# Recognition of a carrier domain by a helical minibinder

A serine at the start of a helix, flanked by aspartate and methionine, marks the binding site on this target, a carrier domain-containing protein. Beside it runs a strip of nonpolar side chains bordered by acidic ones.

Target sequence: MDARFTELLTPFLKFLGEQEITPDTSLRELGLDSMQAIELLFAIEDAFGVTLPDDDMNDDTFATAGSLWTVVRAALDARYAADEAQVTAA

Starting binder, 66 residues: SLRARVKRIATEKMRSNAPKIRKIFVMFNGKRGAGKSEGEIDAELDVFRAPIRRRLEAKIAKKFNN

All structures and outcomes here are computed, so each verdict reflects a predicted interface and not a measured affinity.

The binder presents two helices. From the first, Phe28 lies beside the target's serine, Ser34, while Ile24 meets the nonpolar strip and Lys20 and Lys23 reach the acidic border. From the second, Phe48 and Ile52 rest on target Met35 and Ile38. Each candidate carries replacements in the binder and is compared with the current lead, initially the starting design.

Candidate 1. With alanine in place of Met27 and methionine in place of Lys63, predicted binding is on par with that of the current lead, which stays. Ala27, in the first helix, no longer reaches target Phe62 but keeps its contacts with target Asn58 and Asp59 and its backbone hydrogen bond to target Arg28. In the second helix, Met63 gives up a salt bridge to target Asp46. Neither lost interaction appears essential.

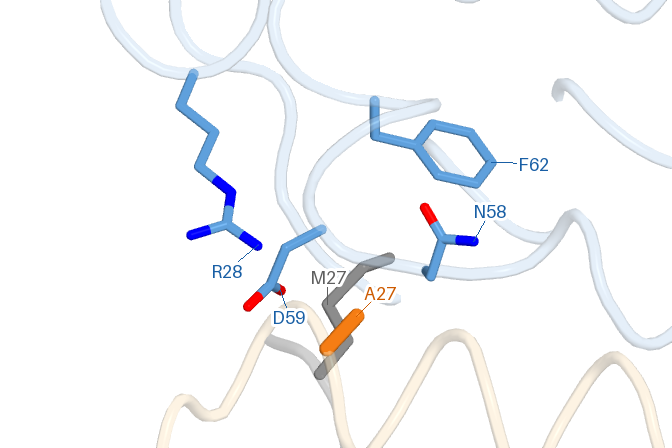
Alanine (orange) in place of binder Met27 (gray), with target Arg28, Asn58, Asp59 and Phe62 in blue. Dashes in these pictures mark polar contacts in a single prediction; the text goes by what most predictions agree on, which may be fewer bonds.

Candidate 2. Given leucine in place of both Ile24 and Phe48, the binder is predicted to bind about as strongly as before, and the lead is unchanged. Leu24 keeps target Ile38, Leu41, Met57 and Phe62 as neighbors and adds Ala37. Leu48 loses the ring's contacts with target Ser34, Met35 and Ile38. Either that ring contributes little or Leu24 compensates for it.

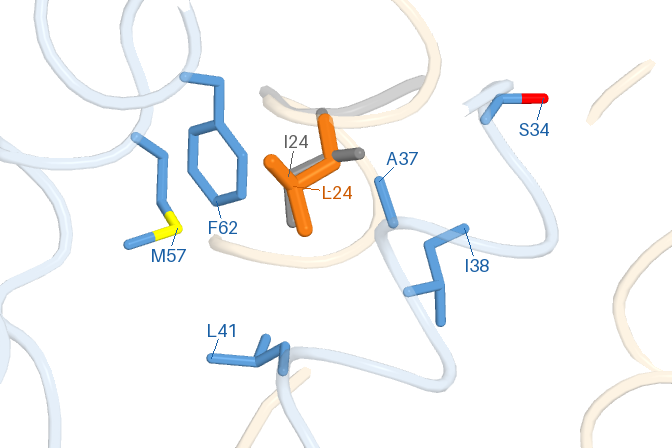
Leucine in place of binder Ile24, among target Ala37, Ile38, Leu41, Met57 and Phe62.

Candidate 3. Serine in place of Asn17, together with valine in place of Ile52, is expected to strengthen binding, and both are carried forward. The smaller side chains keep the same partners: target Phe42 for Ser17, and target Met35, Ile38 and Phe42 for Val52. Binder Lys13 and Lys23 gain salt bridges to target Glu45 and Asp54, respectively, while binder Ile24 loses target Leu41. Less bulk around the target's ring may let the helices settle differently, but neither replacement can be credited alone.

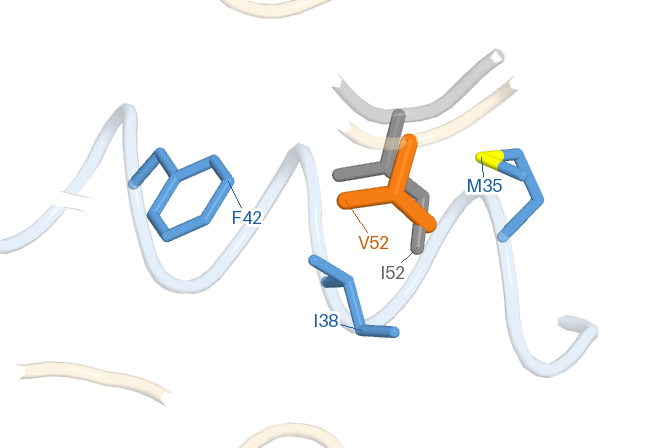
Valine in place of binder Ile52, with target Met35, Ile38 and Phe42.

Candidate 4. The pairing of leucine in place of Phe28 and tyrosine in place of Phe48 underperforms the current lead in the prediction and is dropped. Phe28 spans target Arg28, Leu32, Asp33, Ser34 and Ala37, whereas leucine misses the two nonpolar members, Leu32 and Ala37. Tyr48 retains only target Met35. Thinner packing around the serine plausibly accounts for the loss.

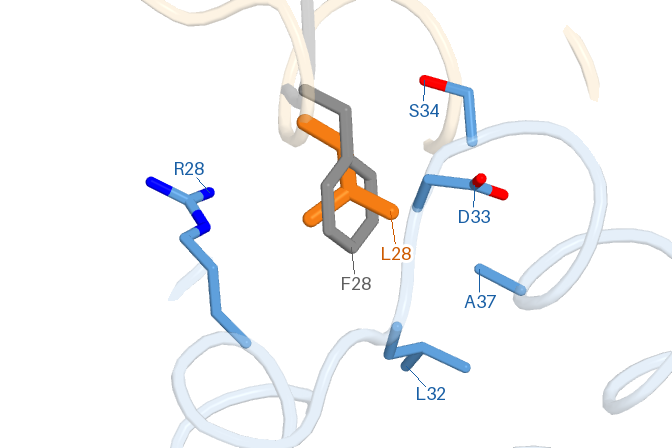
Leucine in place of binder Phe28, with target Arg28, Leu32, Asp33, Ser34 and Ala37.

Candidate 5. Introduced into the current lead, glutamine in place of Phe25 and valine in place of Phe48 produce a loss in predicted binding, so neither is kept. Gln25 forms a hydrogen bond to target Ser34, which Phe25 only grazes. Val48 trades the ring's packing for a marginal contact with target Met35. Since candidate 2 tolerates losing that packing, the contacts do not fully explain this result.

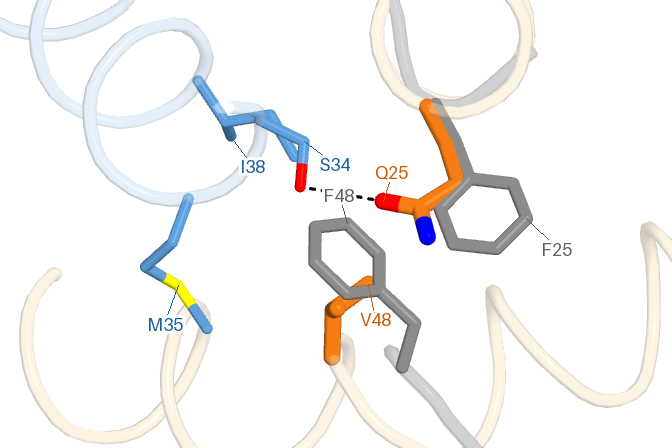
Valine in place of binder Phe48 and glutamine in place of Phe25, with target Ser34, Met35 and Ile38.

Candidate 6. With glutamate in place of Pro51 and leucine in place of Phe64, modelled binding is stronger than that of the current lead, and this candidate takes over. Glu51 lies against target Met35 just as proline does, and position 64 has no lasting target contact in either form. No new contact explains the gain. Removing proline may steady the second helix by restoring a backbone hydrogen-bond donor, though that replacement is not tested alone.

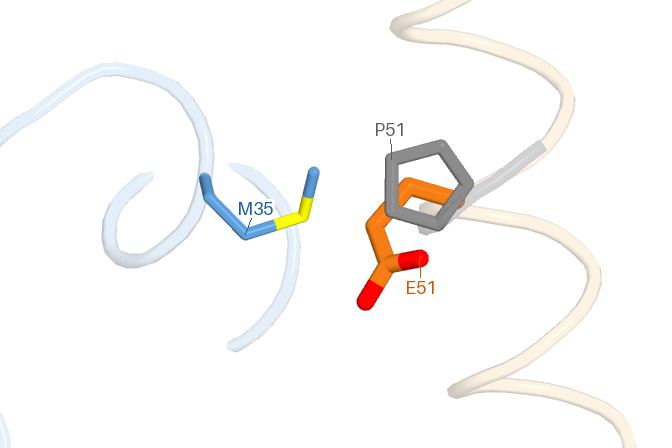
Glutamate in place of binder Pro51, beside target Met35.

Candidate 7. Given arginine in place of Lys20 and glutamine in place of Lys23, the binder is predicted to bind more weakly, and the lead stands. Arg20 preserves lysine's salt bridge to target Glu45 and hydrogen bond to the target Leu52 backbone, and adds a bridge to target Asp54. Neutral Gln23 still touches target Met57 but loses the bridge to target Asp55 and the hydrogen bond to the Asp54 backbone. This suggests that the acidic edge favors a positive charge at position 23, although arginine may carry its own cost.

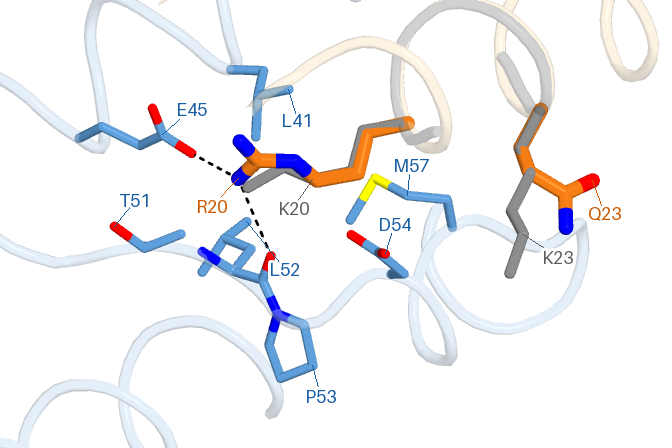
Arginine in place of binder Lys20 and glutamine in place of Lys23, with target Glu45, Leu52, Asp54 and Met57.

Candidate 8. Glycine in place of Lys20, together with phenylalanine in place of Glu51, is expected to weaken binding and is not adopted. Lysine lays its hydrocarbon stem along target Leu41 and Met57 and offers its charged tip to target Glu45. Glycine can do neither, merely brushing target Asp54 and Met57, and it may also loosen the helix. Phe51 hardly reaches target Met35 despite its size.

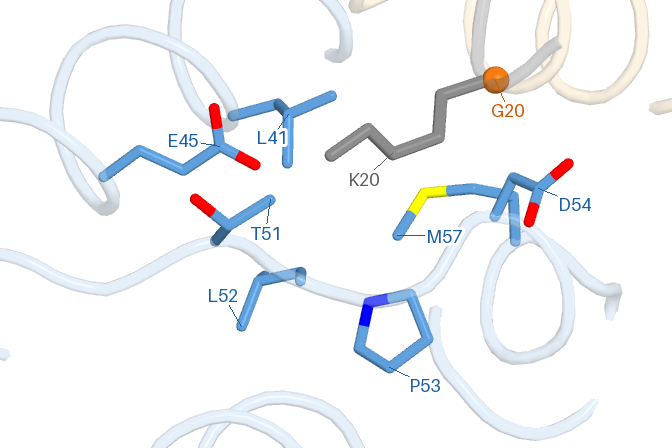
Glycine in place of binder Lys20, with target Leu41, Glu45, Leu52, Asp54 and Met57.

Candidate 9. The combination of glutamate in place of Arg5 and isoleucine in place of Met27 roughly matches the current lead in the prediction and does not displace it. Position 5 makes no sustained target contact. Ile27 keeps methionine's contacts with target Asn58, Asp59 and Phe62, adding target Met57 and a backbone hydrogen bond to target Arg28. Extra contact along this loop brings no evident advantage.

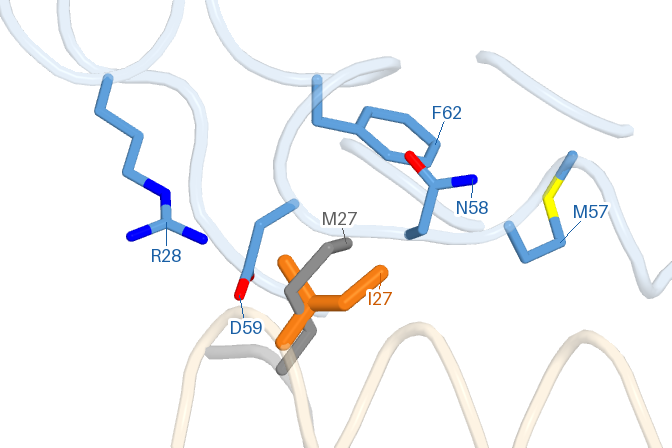
Isoleucine in place of binder Met27, with target Arg28, Met57, Asn58, Asp59 and Phe62.

Candidate 10. Introduced into the current lead, aspartate in place of Ile24 and asparagine in place of Phe28 produce a large loss in predicted binding and are discarded. No reliable bound arrangement emerges, so the new contacts are unknown. In the lead, Ile24 covers target Ile38 and Met57, and Phe28 reaches target Leu32 and Ala37. Burying a charge and an amide there would probably strip them of water without supplying polar partners.

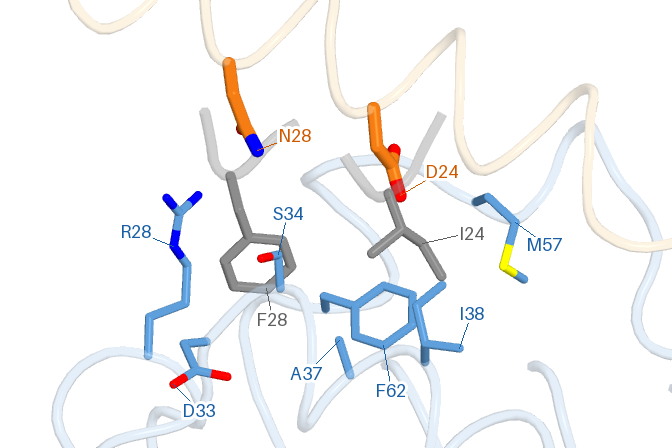
Aspartate in place of binder Ile24 and asparagine in place of Phe28, laid onto the lead's pose near target Arg28, Ser34, Ala37, Ile38 and Met57.

Candidate 11. With threonine in place of Pro19 and alanine in place of Gly30, computed binding is about level with that of the current lead, which remains. Both positions lie in the first helix. Thr19 touches target Asp54 as proline does, and neither residue at position 30 steadily engages the target. Binder Lys20 moves its salt bridge from target Glu45 to Asp54, apparently an even exchange.

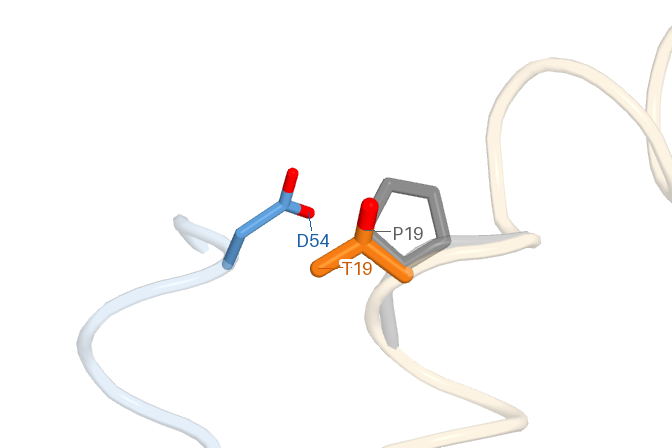
Threonine in place of binder Pro19, beside target Asp54.

Candidate 12. Given proline in place of both Phe28 and Phe48, the binder is predicted to bind far more weakly and is set aside. It cannot be placed on the target with confidence. Both rings that flank target Ser34 are gone, and each helix acquires a residue that interrupts backbone hydrogen bonding. Lost packing and a distorted fold may both contribute.

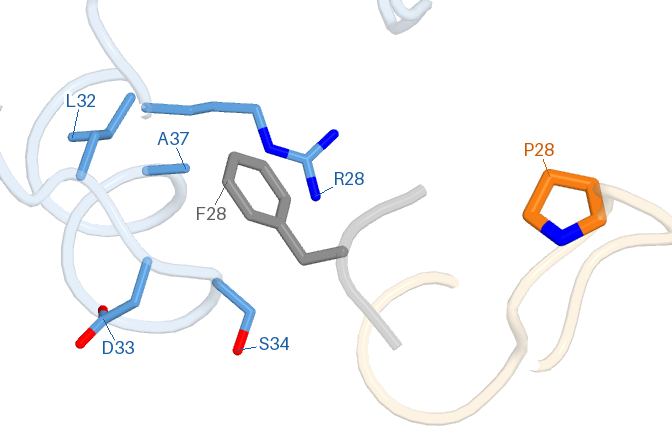
Proline in place of binder Phe28, laid onto the lead's pose with target Arg28, Leu32, Asp33, Ser34 and Ala37.

Candidate 13. Isoleucine in place of Met27, now with lysine in place of Arg55, is expected to leave binding essentially unchanged, and the lead is retained. Ile27 makes the same contacts as in candidate 9. Lys55, in the second helix, stays against target Met35 but lacks arginine's salt bridge to target Glu39, which seems dispensable in this setting.

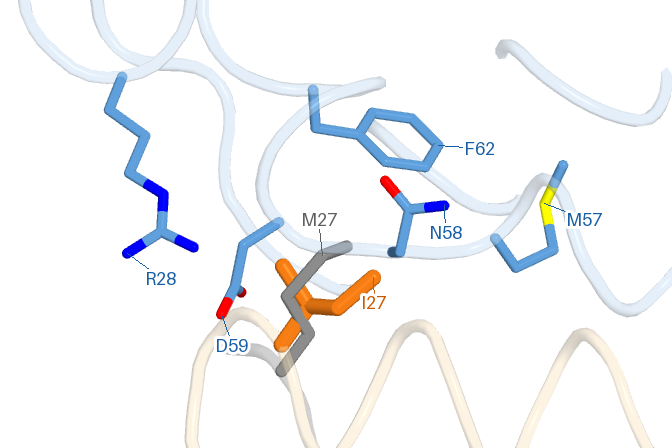
Isoleucine in place of binder Met27, beside target Arg28, Met57, Asn58, Asp59 and Phe62.

Candidate 14. The pairing of phenylalanine in place of Met27 and tyrosine in place of Arg53 falls below the current lead in predicted binding and is dropped. Phe27 rests on target Arg28 and Asp59 but loses Asn58 and Phe62, and binder Lys23 loses its bridge to target Asp55. Position 53 has no persistent target contact before or after. Because alanine is tolerated at position 27 without reaching Phe62, an awkward fit of the rigid ring is likelier than a simple lack of contact, though Tyr53 may act indirectly.

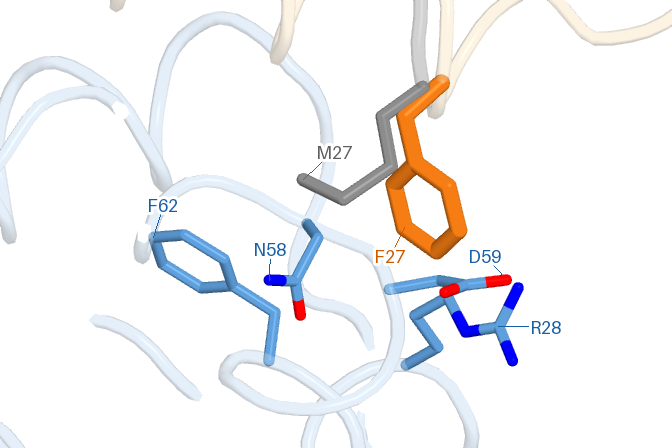
Phenylalanine in place of binder Met27, with target Arg28, Asn58, Asp59 and Phe62.

Candidate 15. Introduced into the current lead, tyrosine in place of Lys20 and glutamine in place of Phe28 lower the predicted binding, and neither is kept. Tyr20 spreads onto target Ile38 and Phe42 but offers target Glu45 a hydrogen bond instead of a salt bridge. Gln28 retains only target Ser34 from the ring's broad footprint. Wider packing at position 20 apparently cannot offset the combined loss of a charge and the ring at position 28.

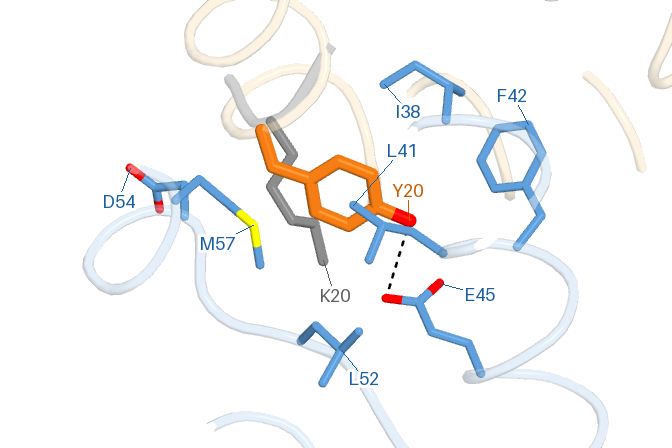
Tyrosine in place of binder Lys20, with target Ile38, Leu41, Phe42, Glu45 and Asp54.

Candidate 16. With isoleucine in place of Pro19 and leucine in place of Gly33, predicted binding is stronger than that of the current lead, and both are adopted. Ile19 keeps the contact with target Asp54, while Leu33, like glycine, makes no steady one. Binder Ile24 gains target Ser34, and binder Lys20 switches its bridge from target Glu45 to Asp54. Candidate 11 also removes Pro19 and shows that switch without benefit, so neither seems sufficient. These particular side chains may support the first helix better, but their separate effects are unknown.

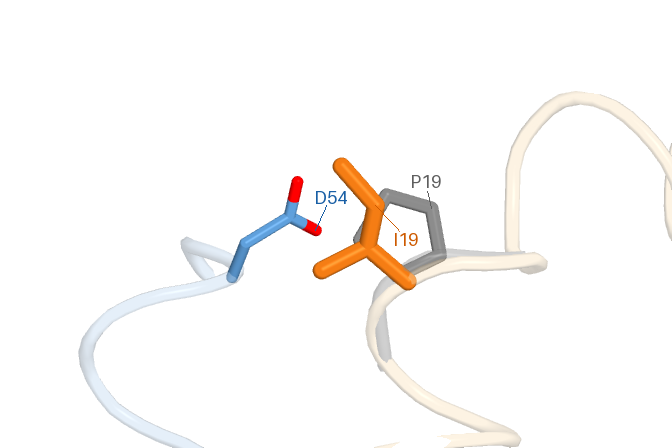
Isoleucine in place of binder Pro19, beside target Asp54.

Candidate 16 is the best design overall, with a confidently modelled interface and predicted binding far better than the start's. It carries Ser17, Ile19, Leu33, Glu51, Val52 and Leu64.

Final sequence: SLRARVKRIATEKMRSSAIKIRKIFVMFNGKRLAGKSEGEIDAELDVFRAEVRRRLEAKIAKKLNN

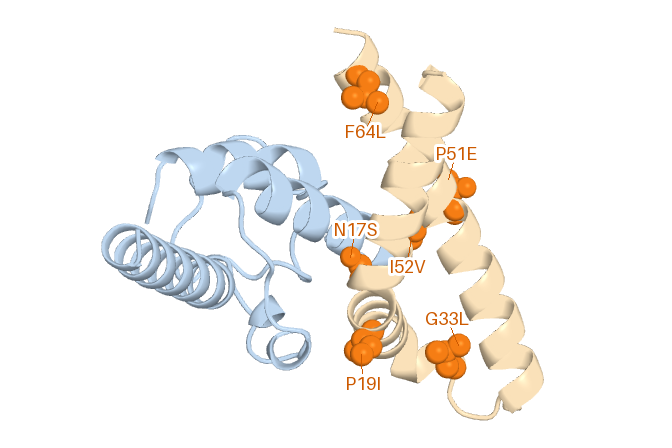
The final complex, with the target pale blue, the binder pale orange and the side chains that differ from the start as orange spheres.

The predictions favor a binder with a nonpolar center and a positive edge, although paired replacements leave each position's role an inference. At the center, they favor phenylalanine at binder position 28 beside target Ser34, isoleucine or leucine at 24 over target Ile38 and Met57, and compact residues at 17 and 52 against target Phe42. At the edge, they favor lysines at binder positions 20 and 23, facing target Asp54 and Asp55. Binder Phe48, Arg55 and Lys63 add contacts that can be spared in some combinations, and position 27 accepts methionine, isoleucine or alanine. The predictions disfavor polar residues at binder positions 24 and 28, loss of charge at 20 or 23, an aromatic ring at 27, and new prolines within the contacting helices.